The target is a GGDEF domain-containing protein from Thiolapillus sp.

Target sequence: PSGAMRTTGKQCGLAATGVYQPSLRSPWLAAMAVRDHLTGCYNRHGFSELAGIYLKQARSSPDSMSFLLLDLDLFKNINDSFGHDMGDKVLSAVGKLLVSECRSDDLVARYGGEEFVVLLPHCGKKAAMKTARRLRKKTEHLCPAGIRVTTSIGVTRVPKRCSPDLDKMLKAADQAVYRAKKKGRNCVRYCSYPDEPEKMPLSTTSQG

Starting minibinder: MHQLLKLKVRPPGSDEIRGVAVVAPAEDEGARDEVIEYLRARGYEVLDVSSMIVDLEGVDVEVLFPRLQ

Here is the predicted structure of the unmutated complex.
């Protein structure tokens, strides 16, 4: 590139990795400043950026991947009944459980106030459903600070032949969570990834 | 091309497991060991490491992978 692009900060991936010189003697560790401090998961921004990297890689070497959206059931009632300090302990415990139960390759994030997401690379529908059911069960038995908490989990899987898209994954998983909540909460539901290229959602789909 | 290193670690004095993500040029054969040595020197226990080759073209690497504080 041009001479202006030869400055150290933007051209060198080592600067982003915290390795500006041949050693890591500076405080450079390109660990994400995008962690959610309460839960230790990635926050929404960090997840979106890392997921984009995974999706780009998947387009070059197609493989199935799956996506989970976890929504803590009746979390507002926990805050109302026990106070925000206890709600924070619940969130922290659930986030730590998810990080512990998932592989280093998986992306685990707190995506909203009571919502967590998990991206499972190299993972088909059957394995994703098994993981989701395990996470649901372990959440139910966690009882952080003696408080019972459950989660409704929506699952979708991007087939190898489909171009992976984070917005589409979120939409499908969100619909699956909605179905889980209507079914009585504390359960796992699956929705198919939208894969109709000629009949993709049209301008009339803004029902939201 | 780059390598994305994902690690599960336990910080010193903690039972918590945390994730760390580091990016290095794909051809930097020493990056994995250097990151592990860096963390261990600071008392971290490294529990799991994975890596993948990724295309970071168009990614603002300094924004996504800022310095540790």
């Amino acid at each position: 590139p041009s001479g202006a692009m030869r400055t150290t900060g933007k051209q060198c991936g080592l600067a982003a990795t915290g390795v500006y010189q041949p050693s890591l003697r500076s405080p450079w560790l390109a660990a994400m400043a995008v962690r959610d401090h309460l839960t230790g998961c990635y926050n929404r921004h960090g997840f979106s950026e890392l997921a984009g990297i995974y999706l780009k890689q998947a387009r070059s070497s197609p493989d199935s991947m799956s996506f989970l959206l976890l929504d803590l059931d009746l979390f507002k009632n926990i805050n109302d009944s026990f106070g925000h300090d206890m709600g924070d302990k619940v969130l922290s415990a659930v986030g730590k459980l998810l990080v512990s139960e998932c592989r280093s390759d998986d992306l685990v994030a707190r995506y909203g106030g009571e919502e967590f997401v998990v991206l499972l690379p190299h993972c088909g529908k059957k394995a994703a459903m098994k993981t989701a059911r395990r996470l649901r069960k372990k959440t139910e038995h966690l009882c952080p600070a003696g408080i019972r908490v459950t989660t409704s989990i929506g699952v979708t899987r991007v087939p190898k032949r489909c171009s992976p898209d984070l917005d589409k994954m979120l939409k499908a998983a969100d619909q699956a969570v909605y179905r889980a909540k209507k079914k009585g909460r504390n359960c796992v539901r699956y929705c198919s990834y939208p894969d109709e290229p000629e009949k993709m959602p049209l301008s009339t789909t803004s029902q939201g | 091309m780059h390598q994305l290193l994902k690690l599960k670690v336990r910080p010193p004095g903690s039972d918590e497991i945390r994730g760390v993500a580091v990016v290095a040029p794909a051809e930097d054969e020493g990056a994995r060991d250097e990151v592990i040595e860096y963390l261990r020197a600071r008392g971290y226990e490294v529990l799991d490491v994975s890596s993948m080759i990724v295309d970071l073209e168009g990614v603002d690497v300094e924004v996504l992978f800022p310095r540790l504080q």

Every structure here is computed, so every effect on binding is a prediction, not a measurement.

Our first step changes the binder's proline 66 to isoleucine, in strand 4. The starting design, our initial reference, has no reliable placement on the target, so we cannot say what the proline touches. With this change, the predicted association seems to deteriorate. The variant has no reliable placement either, leaving no contacts to explain why.

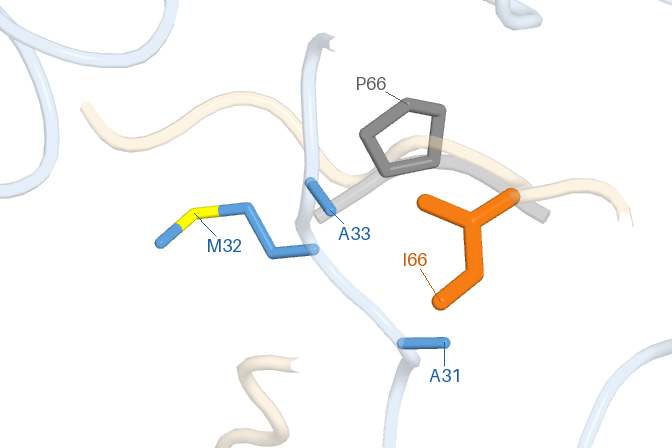
Proline 66 to isoleucine, with the old binder laid onto the new pose: old side chain gray, new one orange, and target Ala31, Met32 and Ala33 blue. Here and below, any dashes link polar atoms that lie close in one sampled model; the text goes by what most predictions agree on, which may be fewer bonds.

Next come lysine 6 to alanine in strand 1, methionine 52 to glycine in strand 3, and leucine 64 to asparagine in a loop, all without known partners. Consider this trio, which tends to worsen predicted binding. The pose remains uncertain, and we keep the starting design.

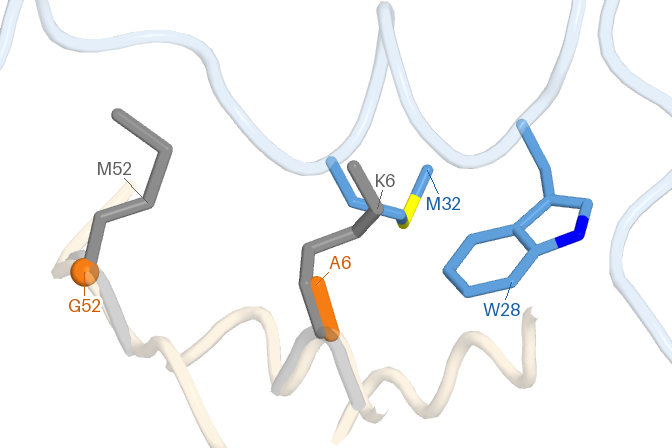
Lysine 6 to alanine and methionine 52 to glycine, old binder laid onto the new pose, with target Trp28 and Met32.

Now take proline 11 to leucine, in a loop, again without known partners. As far as binding the target goes, the change is predicted to be beneficial, and it enters the reference. A pose emerges, yet Leu11 makes no lasting target contact, so the effect may be indirect.

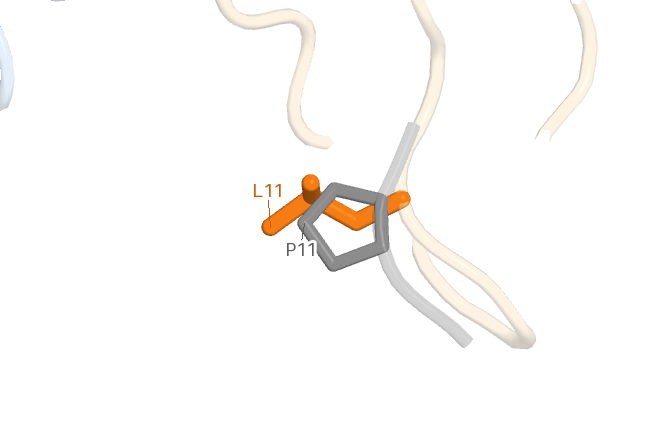
Proline 11 to leucine, with no target residue near enough to draw.

We then change alanine 21 to isoleucine and valine 23 to glutamine in strand 2, plus proline 66 to methionine. On the target, the alanine grazes Ala30 and Tyr42, the valine Trp28, and the proline Leu29. On the matter of these changes, predicted binding suffers badly. The binder loses its defined placement, and we cannot single out a cause.

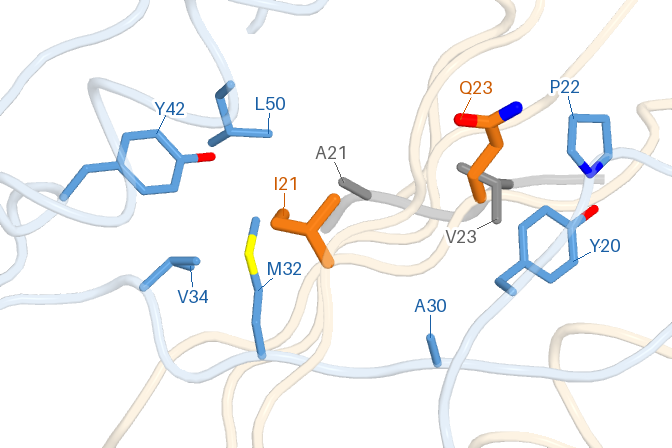
Alanine 21 to isoleucine and valine 23 to glutamine, with target Tyr20, Pro22, Ala30, Met32, Val34, Tyr42 and Leu50.

In and just beyond strand 4, we try phenylalanine 65 to leucine, arginine 67 to tyrosine and leucine 68 to histidine. The phenylalanine brushes target Ala31 and Leu50, the arginine brushes Ser26 and Leu29, and the original leucine rests on Leu29. The computed outcome: a destabilized complex. No dependable pose remains, perhaps because nonpolar contact with the target's strand is weakened.

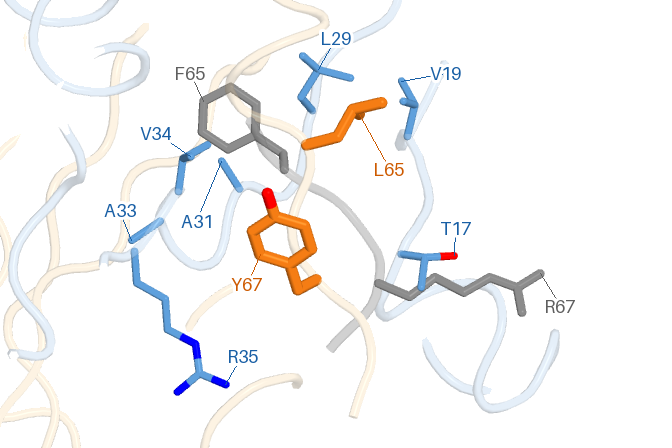
Phenylalanine 65 to leucine and arginine 67 to tyrosine, with target residues including Leu29, Ala31, Ala33 and Val34.

The next step pairs lysine 8 to arginine in strand 1 with arginine 18 to valine in strand 2. The lysine hydrogen-bonds to the target backbone at Ser100 and Cys102 and lies against Ser100 and Ser104; binder Arg18 skims target Met32, Arg35 and Val99. With this pair, the modelled association seems to deteriorate sharply. The placement becomes uncertain, possibly because arginine cannot reproduce the lysine's hydrogen bonds, though either change could be responsible.

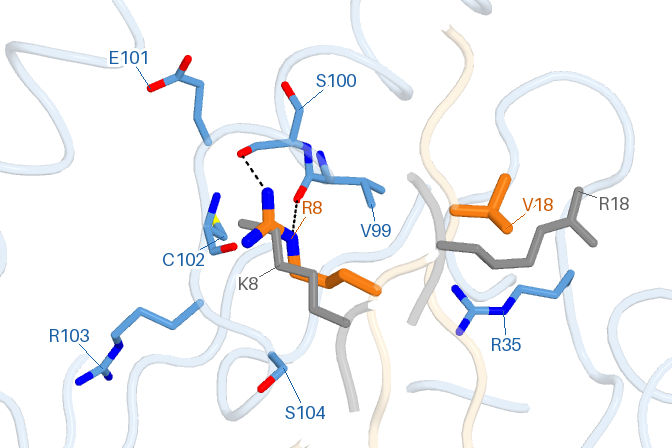
Lysine 8 to arginine and arginine 18 to valine, with target Arg35 and Val99 through Ser104.

Now we combine lysine 6 to arginine, glycine 19 to valine and alanine 21 to proline. The lysine hydrogen-bonds to target Tyr54, Ser104 and Asp106, the glycine's backbone bonds to Arg35, and the alanine grazes Ala30 and Tyr42. Consider this combination, which tends to improve predicted binding greatly and becomes the reference.

In a shifted pose, binder Arg6 keeps the bond to target Tyr54 and adds a salt bridge to Asp105. Val19 keeps the backbone bond and, like binder Ser50, now leans on target Ser104, while Pro21 settles against target Tyr42. Charge pairing and closer packing plausibly both help, but the credit belongs to the set.

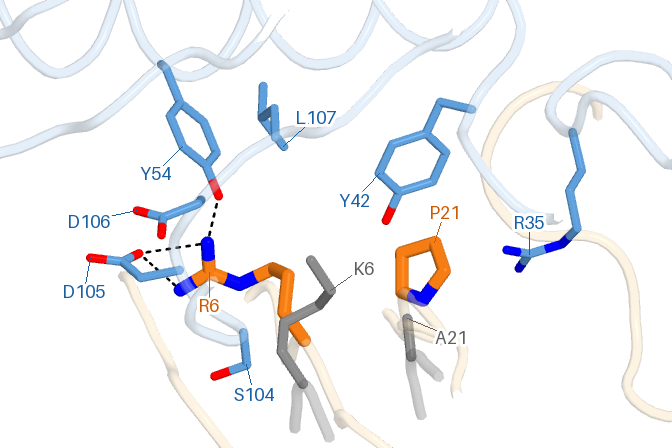
Lysine 6 to arginine and alanine 21 to proline, with target residues including Arg35, Tyr42, Tyr54, Ser104 and Asp105.

Aspartate 60 to threonine alters a loop residue with no persistent target partner. As far as predicted binding goes, this is detrimental. The pose moves, but threonine finds no partner either, so the contacts leave the loss unexplained.

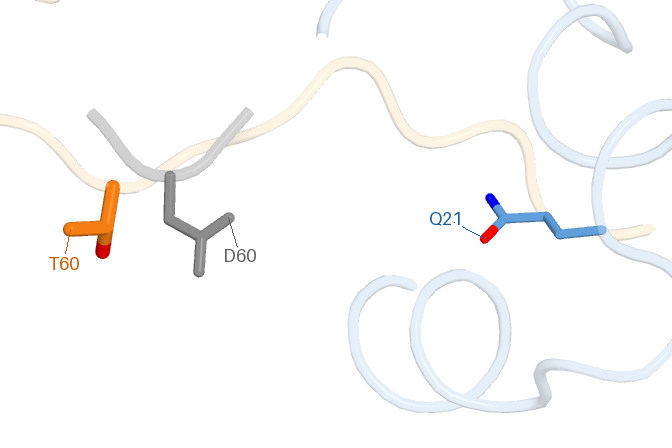
Aspartate 60 to threonine, with target Gln21.

Next are leucine 4 to aspartate in strand 1 and glutamate 62 to methionine in a loop. The leucine lightly touches target Ile53 and Tyr54; the glutamate has no regular contact. On the matter of this pair, computed binding suffers heavily, and no trustworthy pose survives. A charge beside that nonpolar helix surface may be costly, although this step does not isolate it.

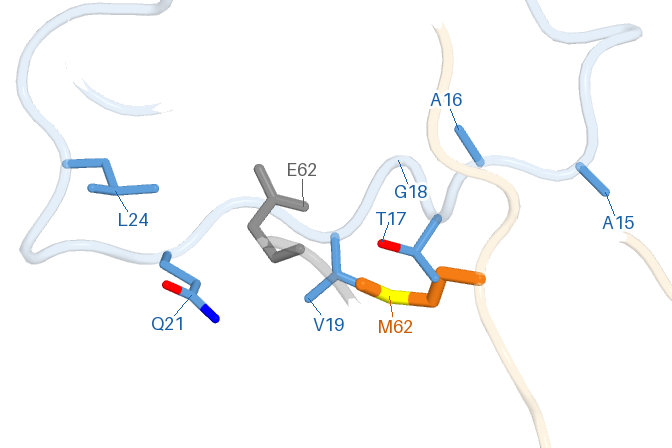
Glutamate 62 to methionine, variant laid onto the earlier pose, with target Ala15 through Val19, Gln21 and Leu24.

In strand 3, we change aspartate 48 to leucine. The aspartate sits against target Ser104, hydrogen-bonding to its side chain and backbone. The predicted outcome: a greatly destabilized complex. Leucine makes no lasting contact, the pose shifts, and binder Lys8 and Ser50 lose contacts with Ser104, although Ser50 gains a bond to target Asp105. A leucine side chain cannot accept hydrogen bonds, so we have probably removed a polar anchor.

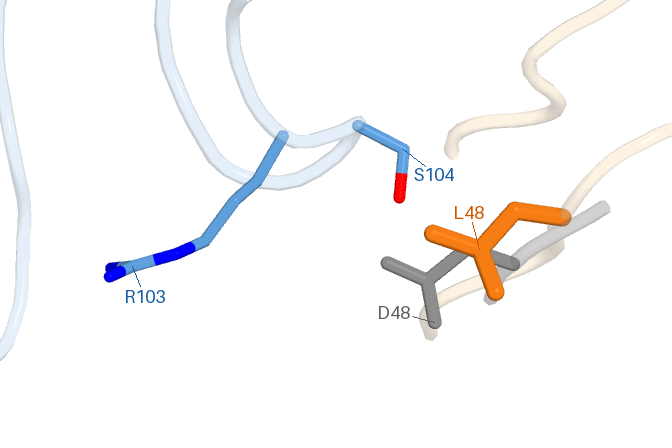
Aspartate 48 to leucine, with target Arg103 and Ser104.

Now valine 63 to asparagine, in a loop, accompanies proline 66 to isoleucine. The valine skims target Ala33, Val34 and His45, and the proline rests on Ala31. With these changes, the predicted association seems to improve, and both join the reference.

Asn63 only brushes the target, but Ile66 keeps the Ala31 contact and pairs its backbone with target Leu29. As the pose adjusts, binder Pro21 gains packing and a backbone bond with target Ala30, and binder Val20 meets Leu29, while binder Arg18 and Ser50 lose some packing. Isoleucine has the backbone NH that proline lacks, which may extend strand pairing. Yet it hurt the starting design, so any benefit seems to depend on Asn63 or the earlier changes.

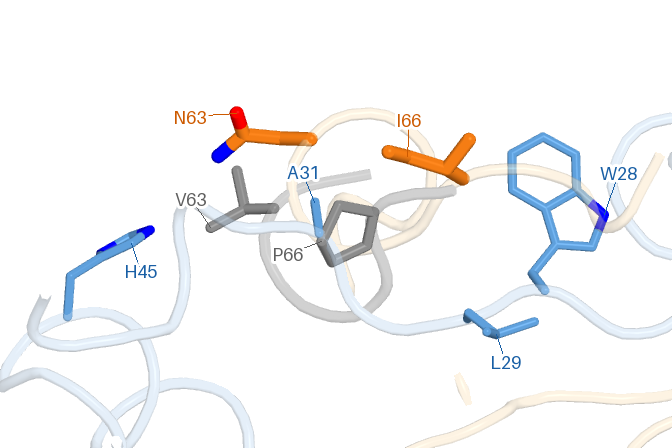
Valine 63 to asparagine and proline 66 to isoleucine, old binder laid onto the new pose, with target Trp28, Leu29, Ala31 and His45.

Back in strand 2, we try valine 19 to threonine and valine 23 to isoleucine. The first valine contacts target Arg35 and Ser104; the second lies against Trp28, with their backbones paired. Consider these changes, which tend to worsen modelled binding. Thr19 preserves its contacts, but Ile23 hardly reaches Trp28, and binder Val20, Val22 and Ala24 lose packing as the pose shifts. The larger residue may be disturbing the strand's fit.

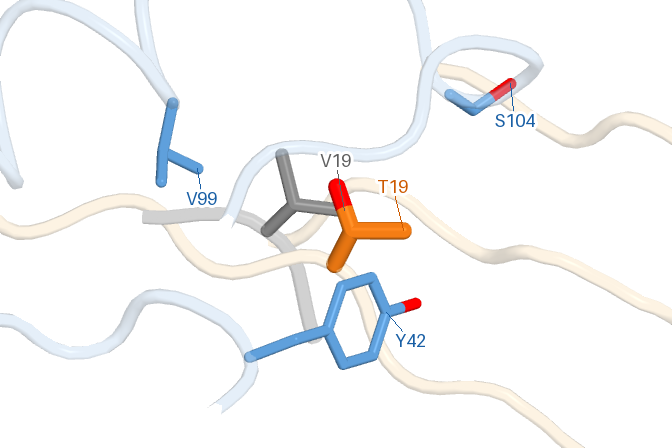
Valine 19 to threonine, with target Tyr42, Val99 and Ser104.

Then come methionine 52 to arginine and leucine 64 to tyrosine. The methionine lies against target Tyr54 and Gln57; the leucine meets Val34 and Glu49 and pairs its backbone with Ala31. As far as binding goes, this is predicted to be strongly detrimental. Arginine gains a hydrogen bond to target Gln57 and a salt bridge to Asp105, and tyrosine bonds to His45. But the pose shifts, the Ala31 pairing disappears, and binder Leu4, Val19 and Val20 lose packing. The new polar contacts apparently cannot compensate.

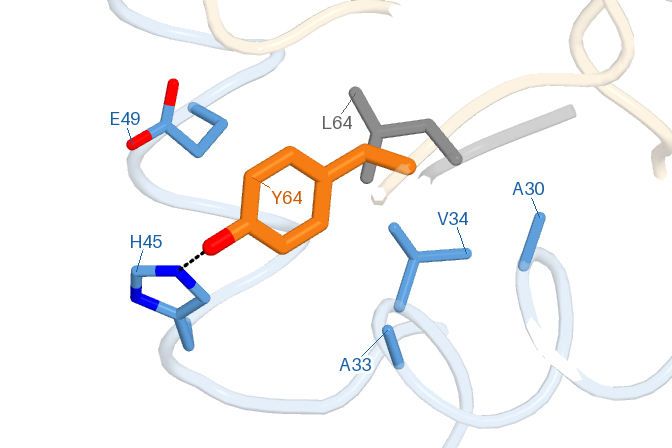
Leucine 64 to tyrosine, with target Ala30, Ala33, Val34, His45 and Glu49.

We turn to proline 21 to isoleucine and leucine 68 to arginine. The proline nestles among target Ala30, Tyr42 and Leu50, and the leucine against Pro27 and Leu29; their backbones bond to Ala30 and Pro27 respectively. On the matter of these changes, predicted binding suffers severely. In the shifted pose, Ile21 still meets Tyr42 and Leu50, but Arg68 disengages and both backbone bonds vanish, suggesting disrupted strand pairing.

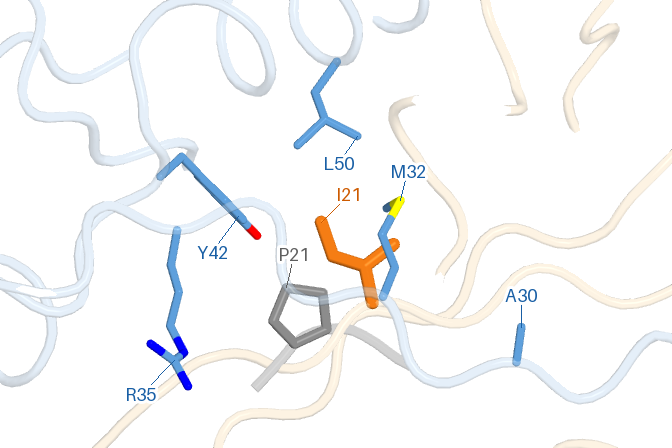
Proline 21 to isoleucine, with target Ala30, Met32, Arg35, Tyr42 and Leu50.

Another step combines proline 21 to alanine with isoleucine 66 to proline, replacing residues whose backbones pair with target Ala30 and Leu29. The modelled outcome: a much less stable complex. The pose moves, both bonds go, and the restored starting residues only graze the target. Again, lost strand pairing is a likely cause.

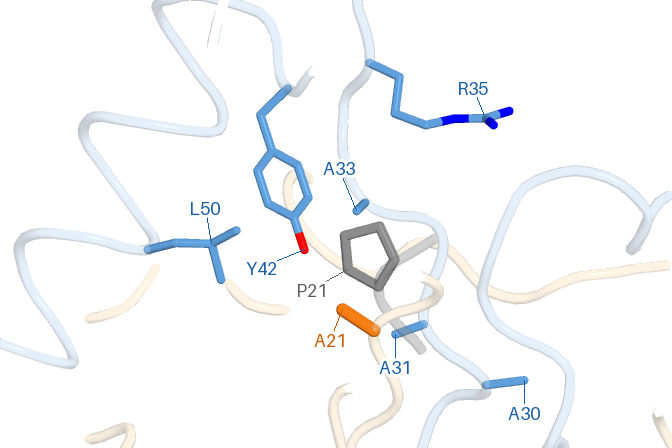
Proline 21 to alanine, with target Ala30, Ala31, Ala33, Arg35, Tyr42 and Leu50.

Now take proline 21 to phenylalanine, methionine 52 to arginine and phenylalanine 65 to tryptophan. On the target, the proline meets Ala30, Tyr42 and Leu50, the methionine Tyr54 and Gln57, and the original phenylalanine Trp28 through Ala30. With this trio, the predicted association seems to deteriorate drastically. No credible pose remains; the larger rings may crowd the interface.

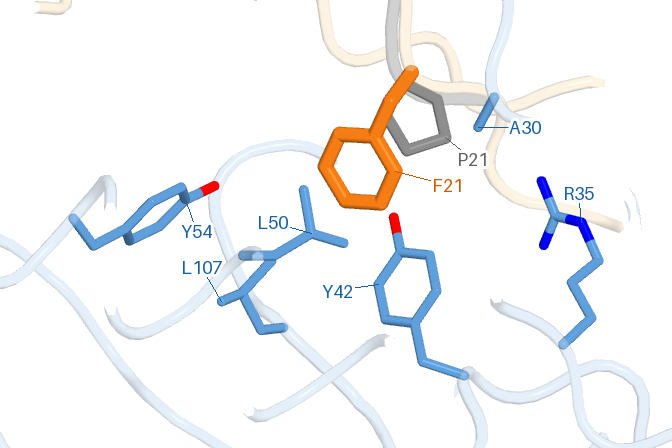
Proline 21 to phenylalanine, variant laid onto the earlier pose, with target Ala30, Arg35, Tyr42, Leu50, Tyr54 and Leu107.

The best design therefore carries Arg6, Leu11, Val19, Pro21, Asn63 and Ile66. It has a confidently modelled interface and is predicted to bind far better than the start.

Final sequence: MHQLLRLKVRLPGSDEIRVVPVVAPAEDEGARDEVIEYLRARGYEVLDVSSMIVDLEGVDVENLFIRLQ

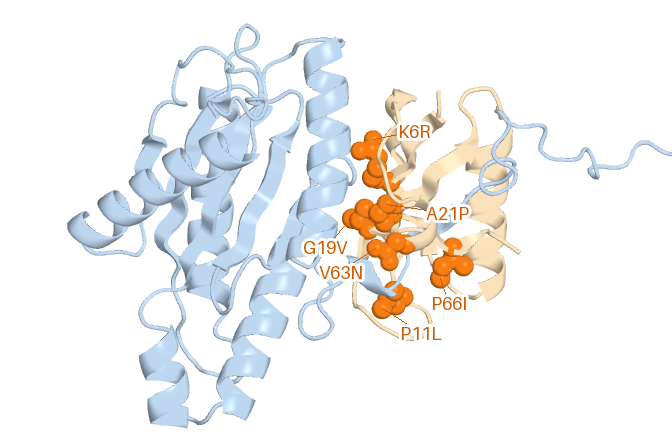
The final complex, target pale blue and binder pale orange, with side chains that differ from the start as orange spheres.

So what does this target want? The predictions favor backbone pairing along its Pro27 to Ala31 stretch, supplied by binder Pro21, Val23, Leu64, Ile66 and Leu68, with Phe65 packed alongside. They favor compact proline at binder position 21 against target Tyr42 and Leu50, and nonpolar binder Leu4 and Met52 against target Tyr54. From target Ser100 to Asp105, they favor mostly polar partners: the binder's positive Arg6 and Lys8 and hydrogen-bonding Asp48 and Ser50, with Val19 adding packing.

The predictions argue against a nonpolar replacement for binder Asp48. More tentatively, since these changes came in groups, they disfavor extra bulk at binder positions 21 and 23, charge at 4 or 68, and new side-chain bonds bought at the cost of backbone pairing.